# Substitutions in a nanobody directed at a Mucorales HMG box protein

The target is an HMG box domain-containing protein from Mucorales.

Target sequence: MTNTAITNTTDTAKNNDEIQRPMNSFMVFRSEKRDEIASRCPGASYCDISKVIAKWWKELPEEEKEPYRERARIAKIEHANMYK

Starting nanobody, numbered sequentially: DVQLVESGGGLVQPGGSLRLSCAASGRTFGIGTMGWFRQAPGKAREFVVAILWDEILKDAVSLEGRFTISRDNAKNTVYLQINSLRPEDTAVYYCASARFDRGGSGWFGDPGPYWGQGTLVTVSS

Computed backbone of the complex, before any changes:
Amino acid sequence: MTNTAITNTTDTAKNNDEIQRPMNSFMVFRSEKRDEIASRCPGASYCDISKVIAKWWKELPEEEKEPYRERARIAKIEHANMYK
Amino acid sequence: DVQLVESGGGLVQPGGSLRLSCAASGRTFGIGTMGWFRQAPGKAREFVVAILWDEILKDAVSLEGRFTISRDNAKNTVYLQINSLRPEDTAVYYCASARFDRGGSGWFGDPGPYWGQGTLVTVSS
Repeated sequence: MTNTAITNTTDTAKNNDEIQRPMNSFMVFRSEKRDEIASRCPGASYCDISKVIAKWWKELPEEEKEPYRERARIAKIEHANMYK
Repeated sequence: DVQLVESGGGLVQPGGSLRLSCAASGRTFGIGTMGWFRQAPGKAREFVVAILWDEILKDAVSLEGRFTISRDNAKNTVYLQINSLRPEDTAVYYCASARFDRGGSGWFGDPGPYWGQGTLVTVSS
């Protein structure tokens, strides 16, 4: 259940289920770290998990953000191919 | 290798307080994560509180701020202050630590957390 809290589903201005936005680099990072923290600390406060992840991203050196940017780039390409 | 030794457990009356200690030794450089777990008789081990680098991660509801983690870097020691003790707090309390990289490999670049042997806290009316 906790893994679904990081889903890409959004309630933006368009409610067409066929339109989905790919994750940006922070969302990729957040999804991964949320799963990792939740698996090791079951029952931990979601508010605290969110604070930890946001601060980690903010303080992460630019070089260390690059793997997440690459994954986001790939997701954007895959999304574009899907909805040509 | 990292070795963790918990201490400070014992028998206390309900409403009392204890401070548990977890002294780390060995190759502790770079460890960004220290936490406390507990296991009551017949129950699964459960998360209590942790420090993830410089942020505190608390249990969502059940402990209501009665458990406070702190760290003394000069002594390589993490503390758990337990206040307003209740009989249901009776458990073996374990310290855990993980080498943790917040980037790419993240928390899970280390194959597993290191665990202490535990310290028993008994709350008896």

All structures and binding outcomes here are computational predictions, and none has been measured.

(1) The first mutant is I56V+L57F+W107M. In the binder's CDR2 loop, I56 grazes target D48 and L57 nestles among target I37, C41, A44, D48 and I49. In CDR3, W107 rests on target R40 and C41. The combination is predicted to be harmful, so the starting nanobody remains the working design. No reliable binding pose emerges, perhaps because phenylalanine fits poorly where leucine sat.

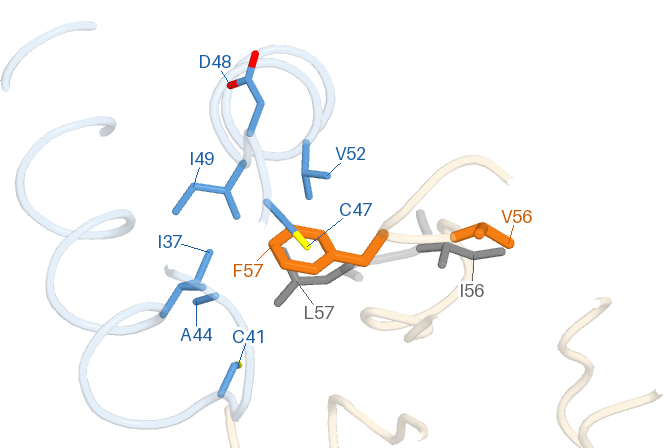
L57F and I56V near target I37, D48 and I49, with old side chains gray, new ones orange and target residues blue. Only one of the repeated predictions is pictured each time, with dashes for its possible hydrogen bonds; only those that persist from model to model count as bonds in the text.

(2) E55D+W107Y+F108R alters a salt bridge to target K55, the tryptophan on target R40 and C41, and a phenylalanine skimming target E36 and R40. It is predicted to be strongly deleterious. The complex cannot be modelled with confidence, and the three effects cannot be separated here.

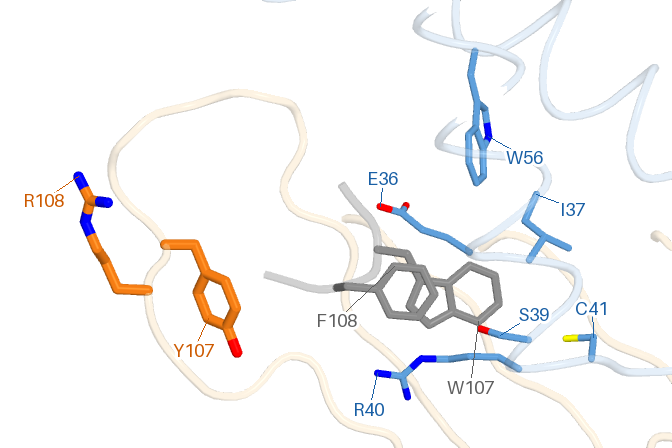
W107Y and F108R, overlaid on the working design's pose, near target E36, R40 and C41.

(3) In L52N+D54L+P113K, the original leucine contacts target I37, V52 and W56, the aspartate lies near like-charged target E59, and the proline brushes target R40. This mutant is predicted to be very harmful, and its placement is uncertain. Putting a polar amide against a hydrophobic patch may outweigh any relief of charge repulsion.

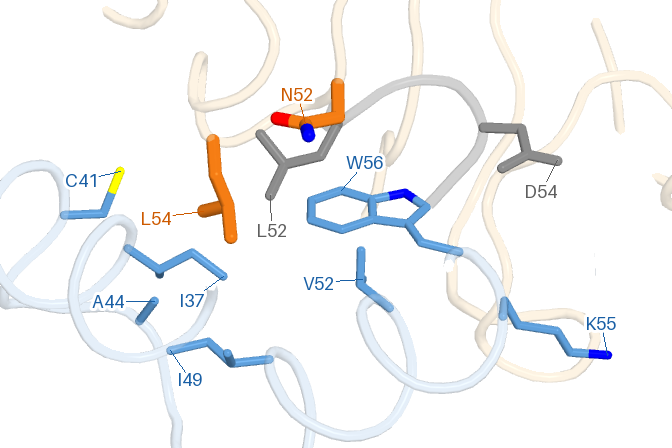
L52N and D54L near target I37, V52 and W56.

(4) D101Y+G104N+G106Y replaces an aspartate near target E64 and two glycines, one lightly touching target E32 and Y68, the other target K33 and E36. The set is predicted to be highly deleterious. No dependable pose is found; larger side chains may distort CDR3.

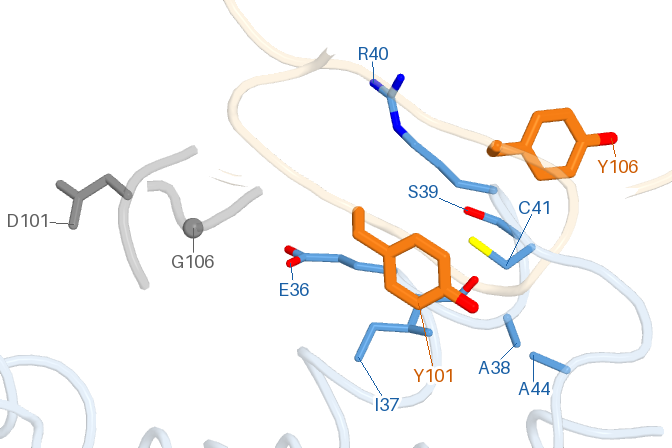
D101Y and G106Y, overlaid on the working design's pose, near target E36, I37 and R40.

(5) L52I+D59T+G103Q changes the leucine on target I37, V52 and W56, an aspartate skirting target G43 to S45, and a glycine grazing target K33, L60, E64 and Y68. It is predicted to be neutral and is not carried forward. Binder I52 keeps only target V52, T59 settles against target G43, and Q103 brushes target L60 and E64. The salt bridge to target K55 and a backbone hydrogen bond to target G43 disappear, possibly offset by reduced repulsion between binder D101 and target E64.

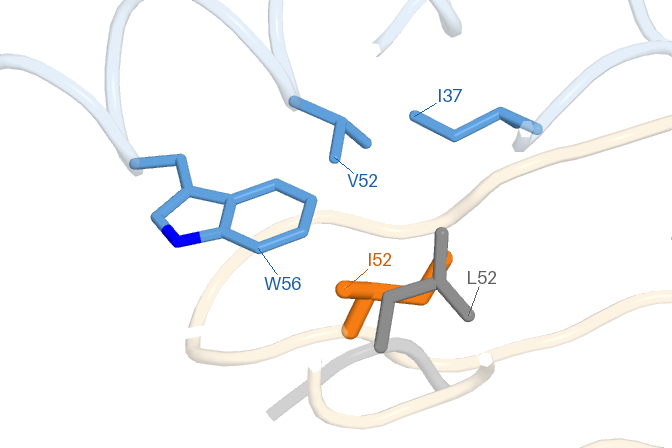
L52I beside target I37, V52 and W56.

(6) E55R+F100M replaces the glutamate that lies on target V52 and pairs with target K55, along with the ring against target W56. The pair is predicted to be severely harmful, with no credible pose. Arginine could repel the target lysine, although losing the ring may also matter.

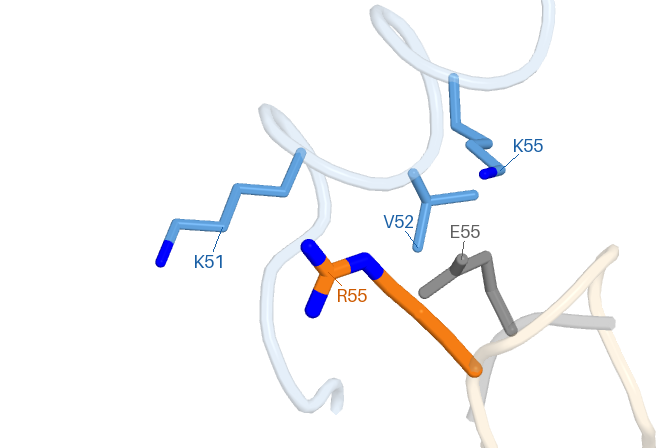
E55R near target K51, V52 and K55.

(7) E55Q+I56R neutralizes the same partner of target K55 and changes the isoleucine at the edge of target D48. This too is predicted to be strongly deleterious. The binding geometry is unresolved, but a more positive CDR2 may be unwelcome near target K51 and K55.

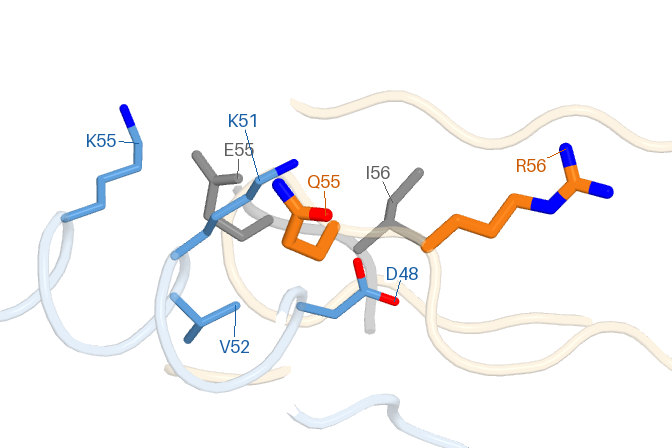
E55Q and I56R near target D48, K51 and K55.

(8) R102T+W107Y removes an arginine that leans on target W56 and forms a salt bridge with target E59, plus the tryptophan on target R40 and C41. The mutant is predicted to be very harmful and cannot be placed reliably. Threonine, short and uncharged, probably fills neither of the arginine's roles, and the tyrosine may add to the cost.

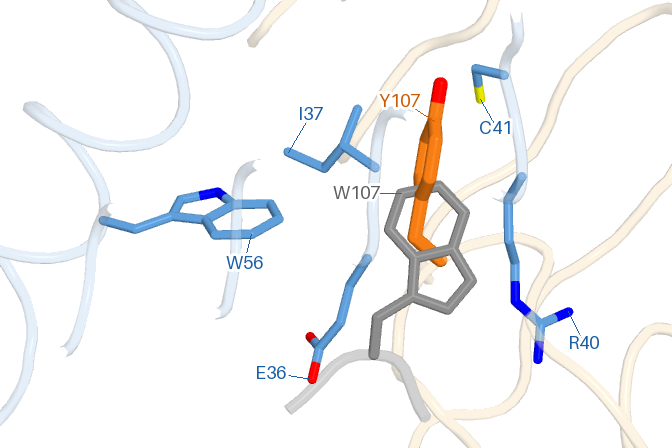
W107Y, overlaid on the working design's pose, near target R40 and C41.

(9) F108R alone replaces the phenylalanine that skims target E36 and R40. It is predicted to be beneficial and becomes the working design. R108 makes no lasting target contact, but binder D110 gains a salt bridge to target R40, while binder L52 loses target V52. The benefit thus seems indirect, and the harm in mutant 2 probably involves its other substitutions.

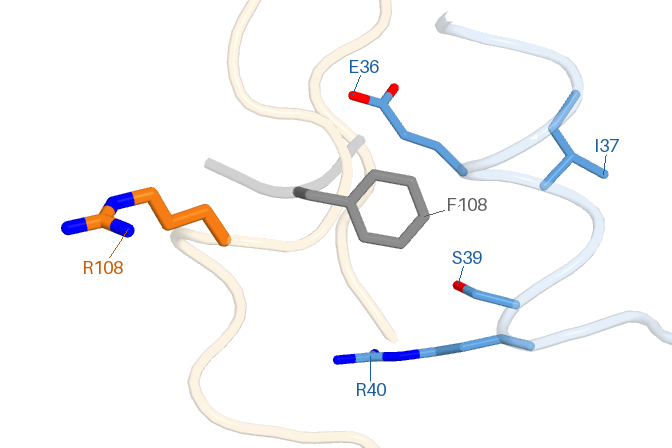
F108R near target E36 and R40.

(10) R102Q+G103R+G104E changes the arginine that engages target W56, E59 and now K33, together with two glycines in loose contact around target K33 and Y68. It is predicted to be highly deleterious. No trustworthy pose results; the lost salt bridge and a crowded loop are both plausible causes.

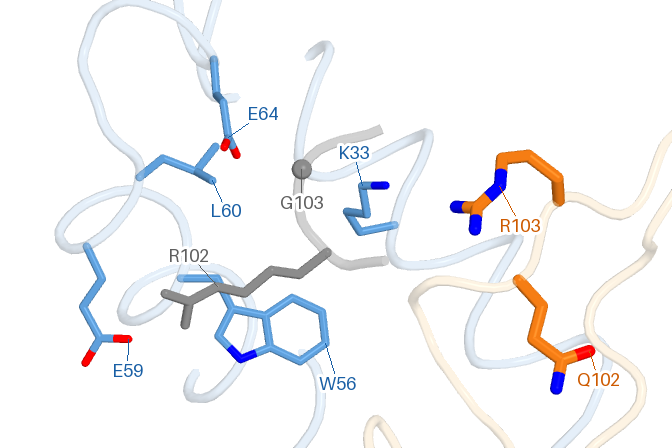
R102Q and G103R, overlaid on the working design's pose, near target K33, W56 and E59.

(11) K58G+S105P+W107F spans both loops. Binder K58 has backbone hydrogen bonds to target S45 and D48 and a salt bridge to the latter. S105 grazes target E36, while W107 lies on target E36 and R40 and hydrogen-bonds to the E36 backbone. The mutant is predicted to be severely harmful. G58 and P105 make only faint contacts, F107 has just a backbone hydrogen bond to target R40, and binder D110 loses its salt bridge. These combined losses likely explain the decline.

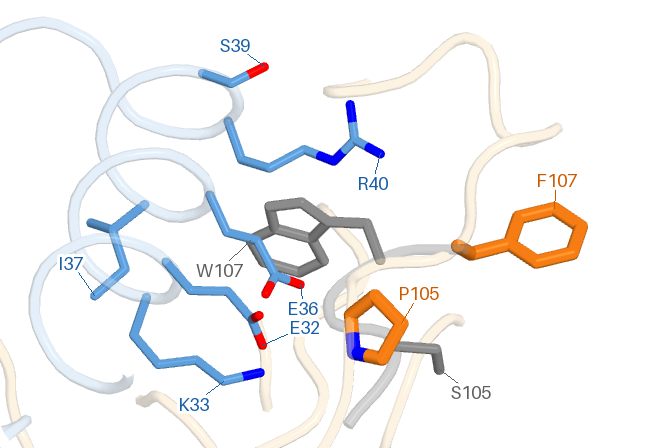
W107F and S105P near target E32, K33, E36 and R40.

(12) E55D+W107G shortens the partner of target K55 and strips away the ring on target E36 and R40. Together they are predicted to be strongly deleterious, leaving no convincing pose. Aspartate may fall short of the lysine, and glycine offers no side chain for packing.

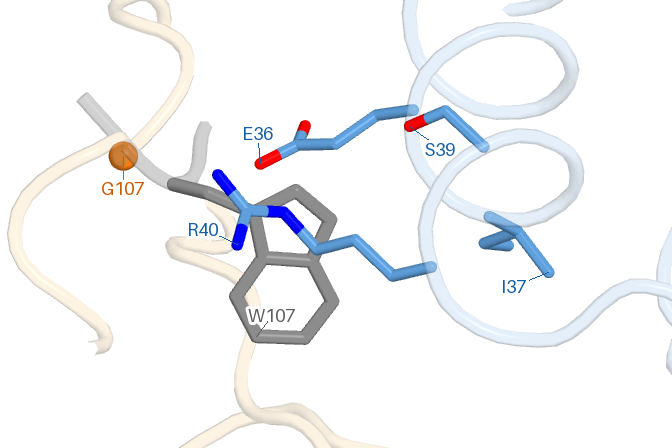
W107G near target E36 and R40.

(13) W107F on its own changes the tryptophan held against target E36 and R40. It is predicted to be harmful. Phenylalanine still contacts both, but lacks the indole NH and loses the hydrogen bond to the target E36 backbone. That loss probably contributes, as may the separation of binder F100 from target K33.

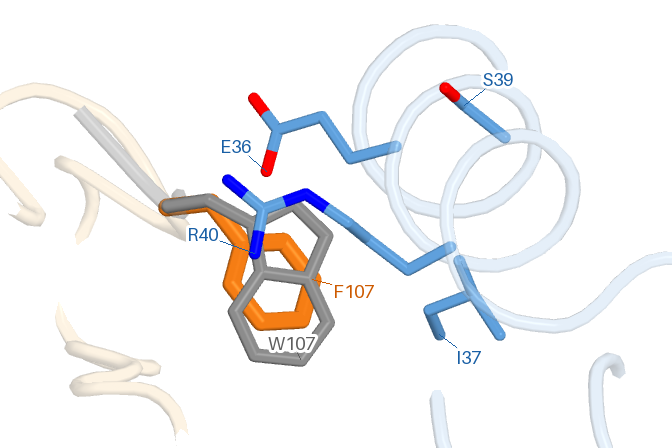
W107F beside target E36 and R40.

(14) K58R+D59N alters the lysine bonded to target S45 and D48 and the aspartate skirting target G43 to S45. The pair is predicted to be helpful and joins the working design. R58 keeps the lysine's bonds and adds packing against target D48, while N59 remains peripheral. Binder L57 gains contact with target I37, and binder L63 with target S45. A closer fit is the likely benefit, though neither substitution is tested alone.

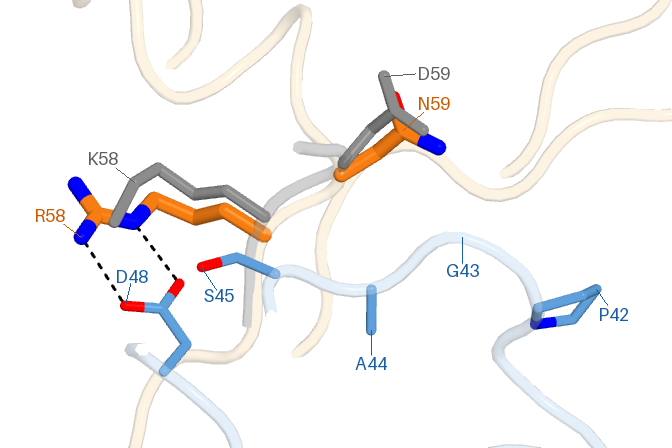
K58R and D59N near target G43, S45 and D48.

(15) G104P+W107F replaces a glycine brushing target E32, K33, E36 and Y68, and the tryptophan on target E36 and R40. It is predicted to be highly deleterious. The binder shifts, and neither new residue holds a stable contact. Binder W53 reaches target W56, but binder F100 loses target K33, E36 and W56, suggesting that much of CDR3 is dislodged.

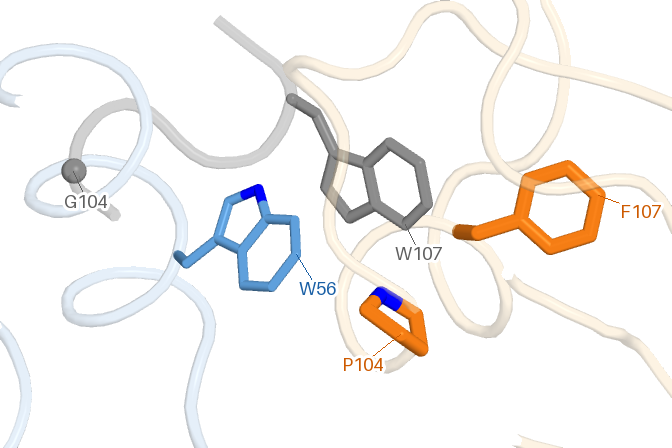
G104P and W107F with target W56, the earlier binder overlaid on the mutant's pose.

(16) N59D+G104P+W107F repeats those two substitutions near target E36 and restores the aspartate where asparagine skirts target P42 to S45. Again the result is predicted to be very harmful, now without a reliable pose. The reversion does not rescue the pair.

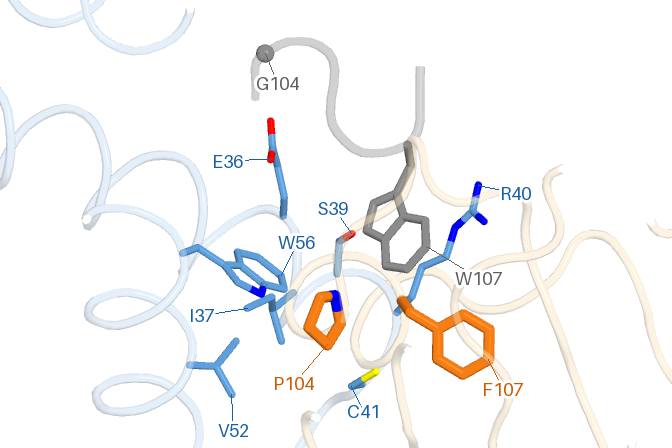
W107F and G104P, overlaid on the working design's pose, near target E36, R40 and W56.

(17) L57M+G103F changes the leucine among target I37, C41, A44, D48 and I49, and the glycine grazing target K33, L60, E64 and Y68. It is predicted to be deleterious. M57 retains the leucine's partners and adds target V52, while F103 meets target L60 and P61. However, binder L63 leaves target S45, and binder R102 loses its backbone hydrogen bond to target K33. The added packing apparently fails to repay these disturbances.

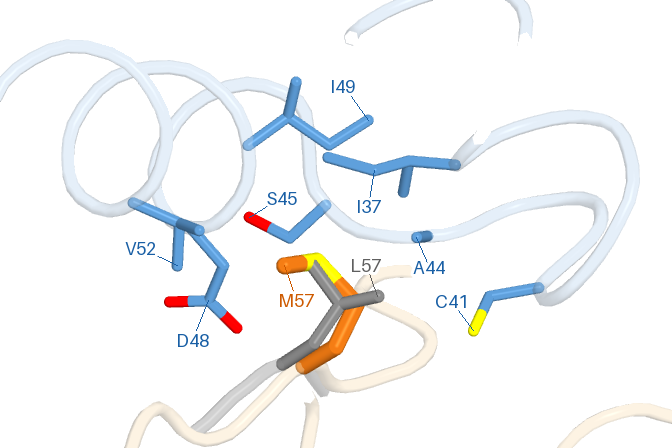
L57M among target I37, C41, A44, I49 and V52.

(18) A98L+G104P+D110E replaces an alanine just reaching target R40, the glycine brushing target E32, K33, E36 and Y68, and the aspartate paired with target R40. The mutant is predicted to be beneficial and is adopted. L98 contacts target C41, and the backbones of binder L98 and R99 hydrogen-bond to target R40. P104 rests on target P67 and Y68, while E110 has no persistent contact. Binder L52 trades target I37 for V52, and binder W53 gains target W56, but binder F100 and R102 lose target K33. A rearranged CDR3 probably compensates for the missing salt bridge, though no single substitution can be credited. Given mutants 15 and 16, whether proline is accommodated seems to depend on the accompanying substitutions.

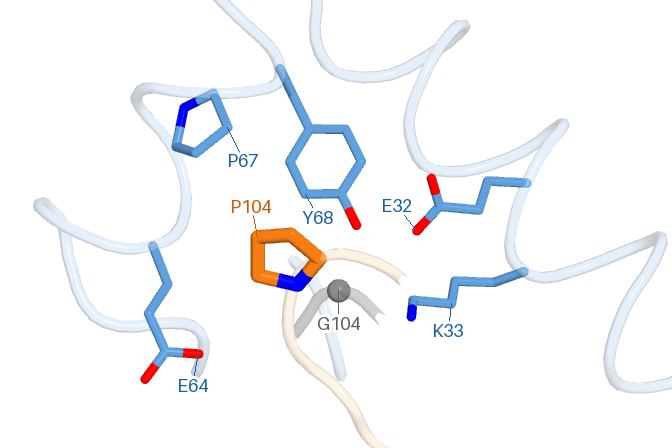
G104P near target E32, K33, P67 and Y68.

The best design is mutant 18, which carries K58R+D59N+A98L+G104P+F108R+D110E. It is predicted to be far better than the starting nanobody, and its interface is modelled with confidence.

Final sequence: DVQLVESGGGLVQPGGSLRLSCAASGRTFGIGTMGWFRQAPGKAREFVVAILWDEILRNAVSLEGRFTISRDNAKNTVYLQINSLRPEDTAVYYCASLRFDRGPSGWRGEPGPYWGQGTLVTVSS

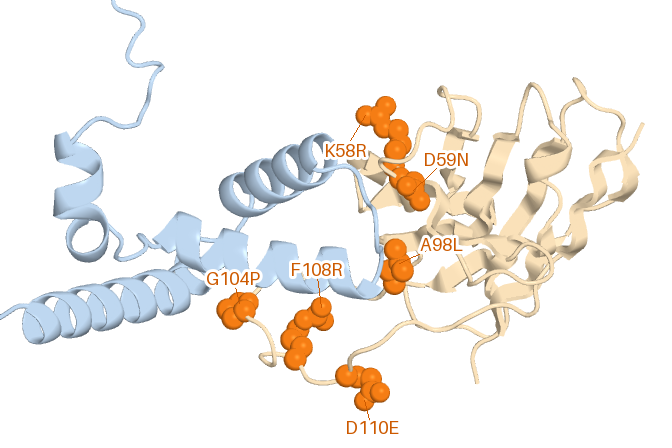
The final complex, with the target pale blue, the binder pale orange and side chains that differ from the start as orange spheres.

Against this target, the predictions favor hydrophobic packing bordered by complementary charges. Binder F47, L57 and L98 gather around target C41, while binder L52, W53 and F100 cover target W56. Leucine suits binder positions 52 and 57, although isoleucine at 52 is tolerated in one combination. At the border, the favored binder residues are glutamate at 55 for target K55, arginine at 58 for target D48, and arginine at 102 for target E59 and W56.

In CDR3, the predictions also favor arginine over phenylalanine at 108 and keeping tryptophan at 107. In the final model, that tryptophan has moved onto target E64 and P67, binder P104 lies on target P67 and Y68, and binder S105 hydrogen-bonds to target E32 and E36. The predictions disfavor shrinking binder W107, replacing binder E55 or R102, and introducing asparagine at 52 or glycine at 58. Apart from W107F, these cautions rest on mutants with several substitutions.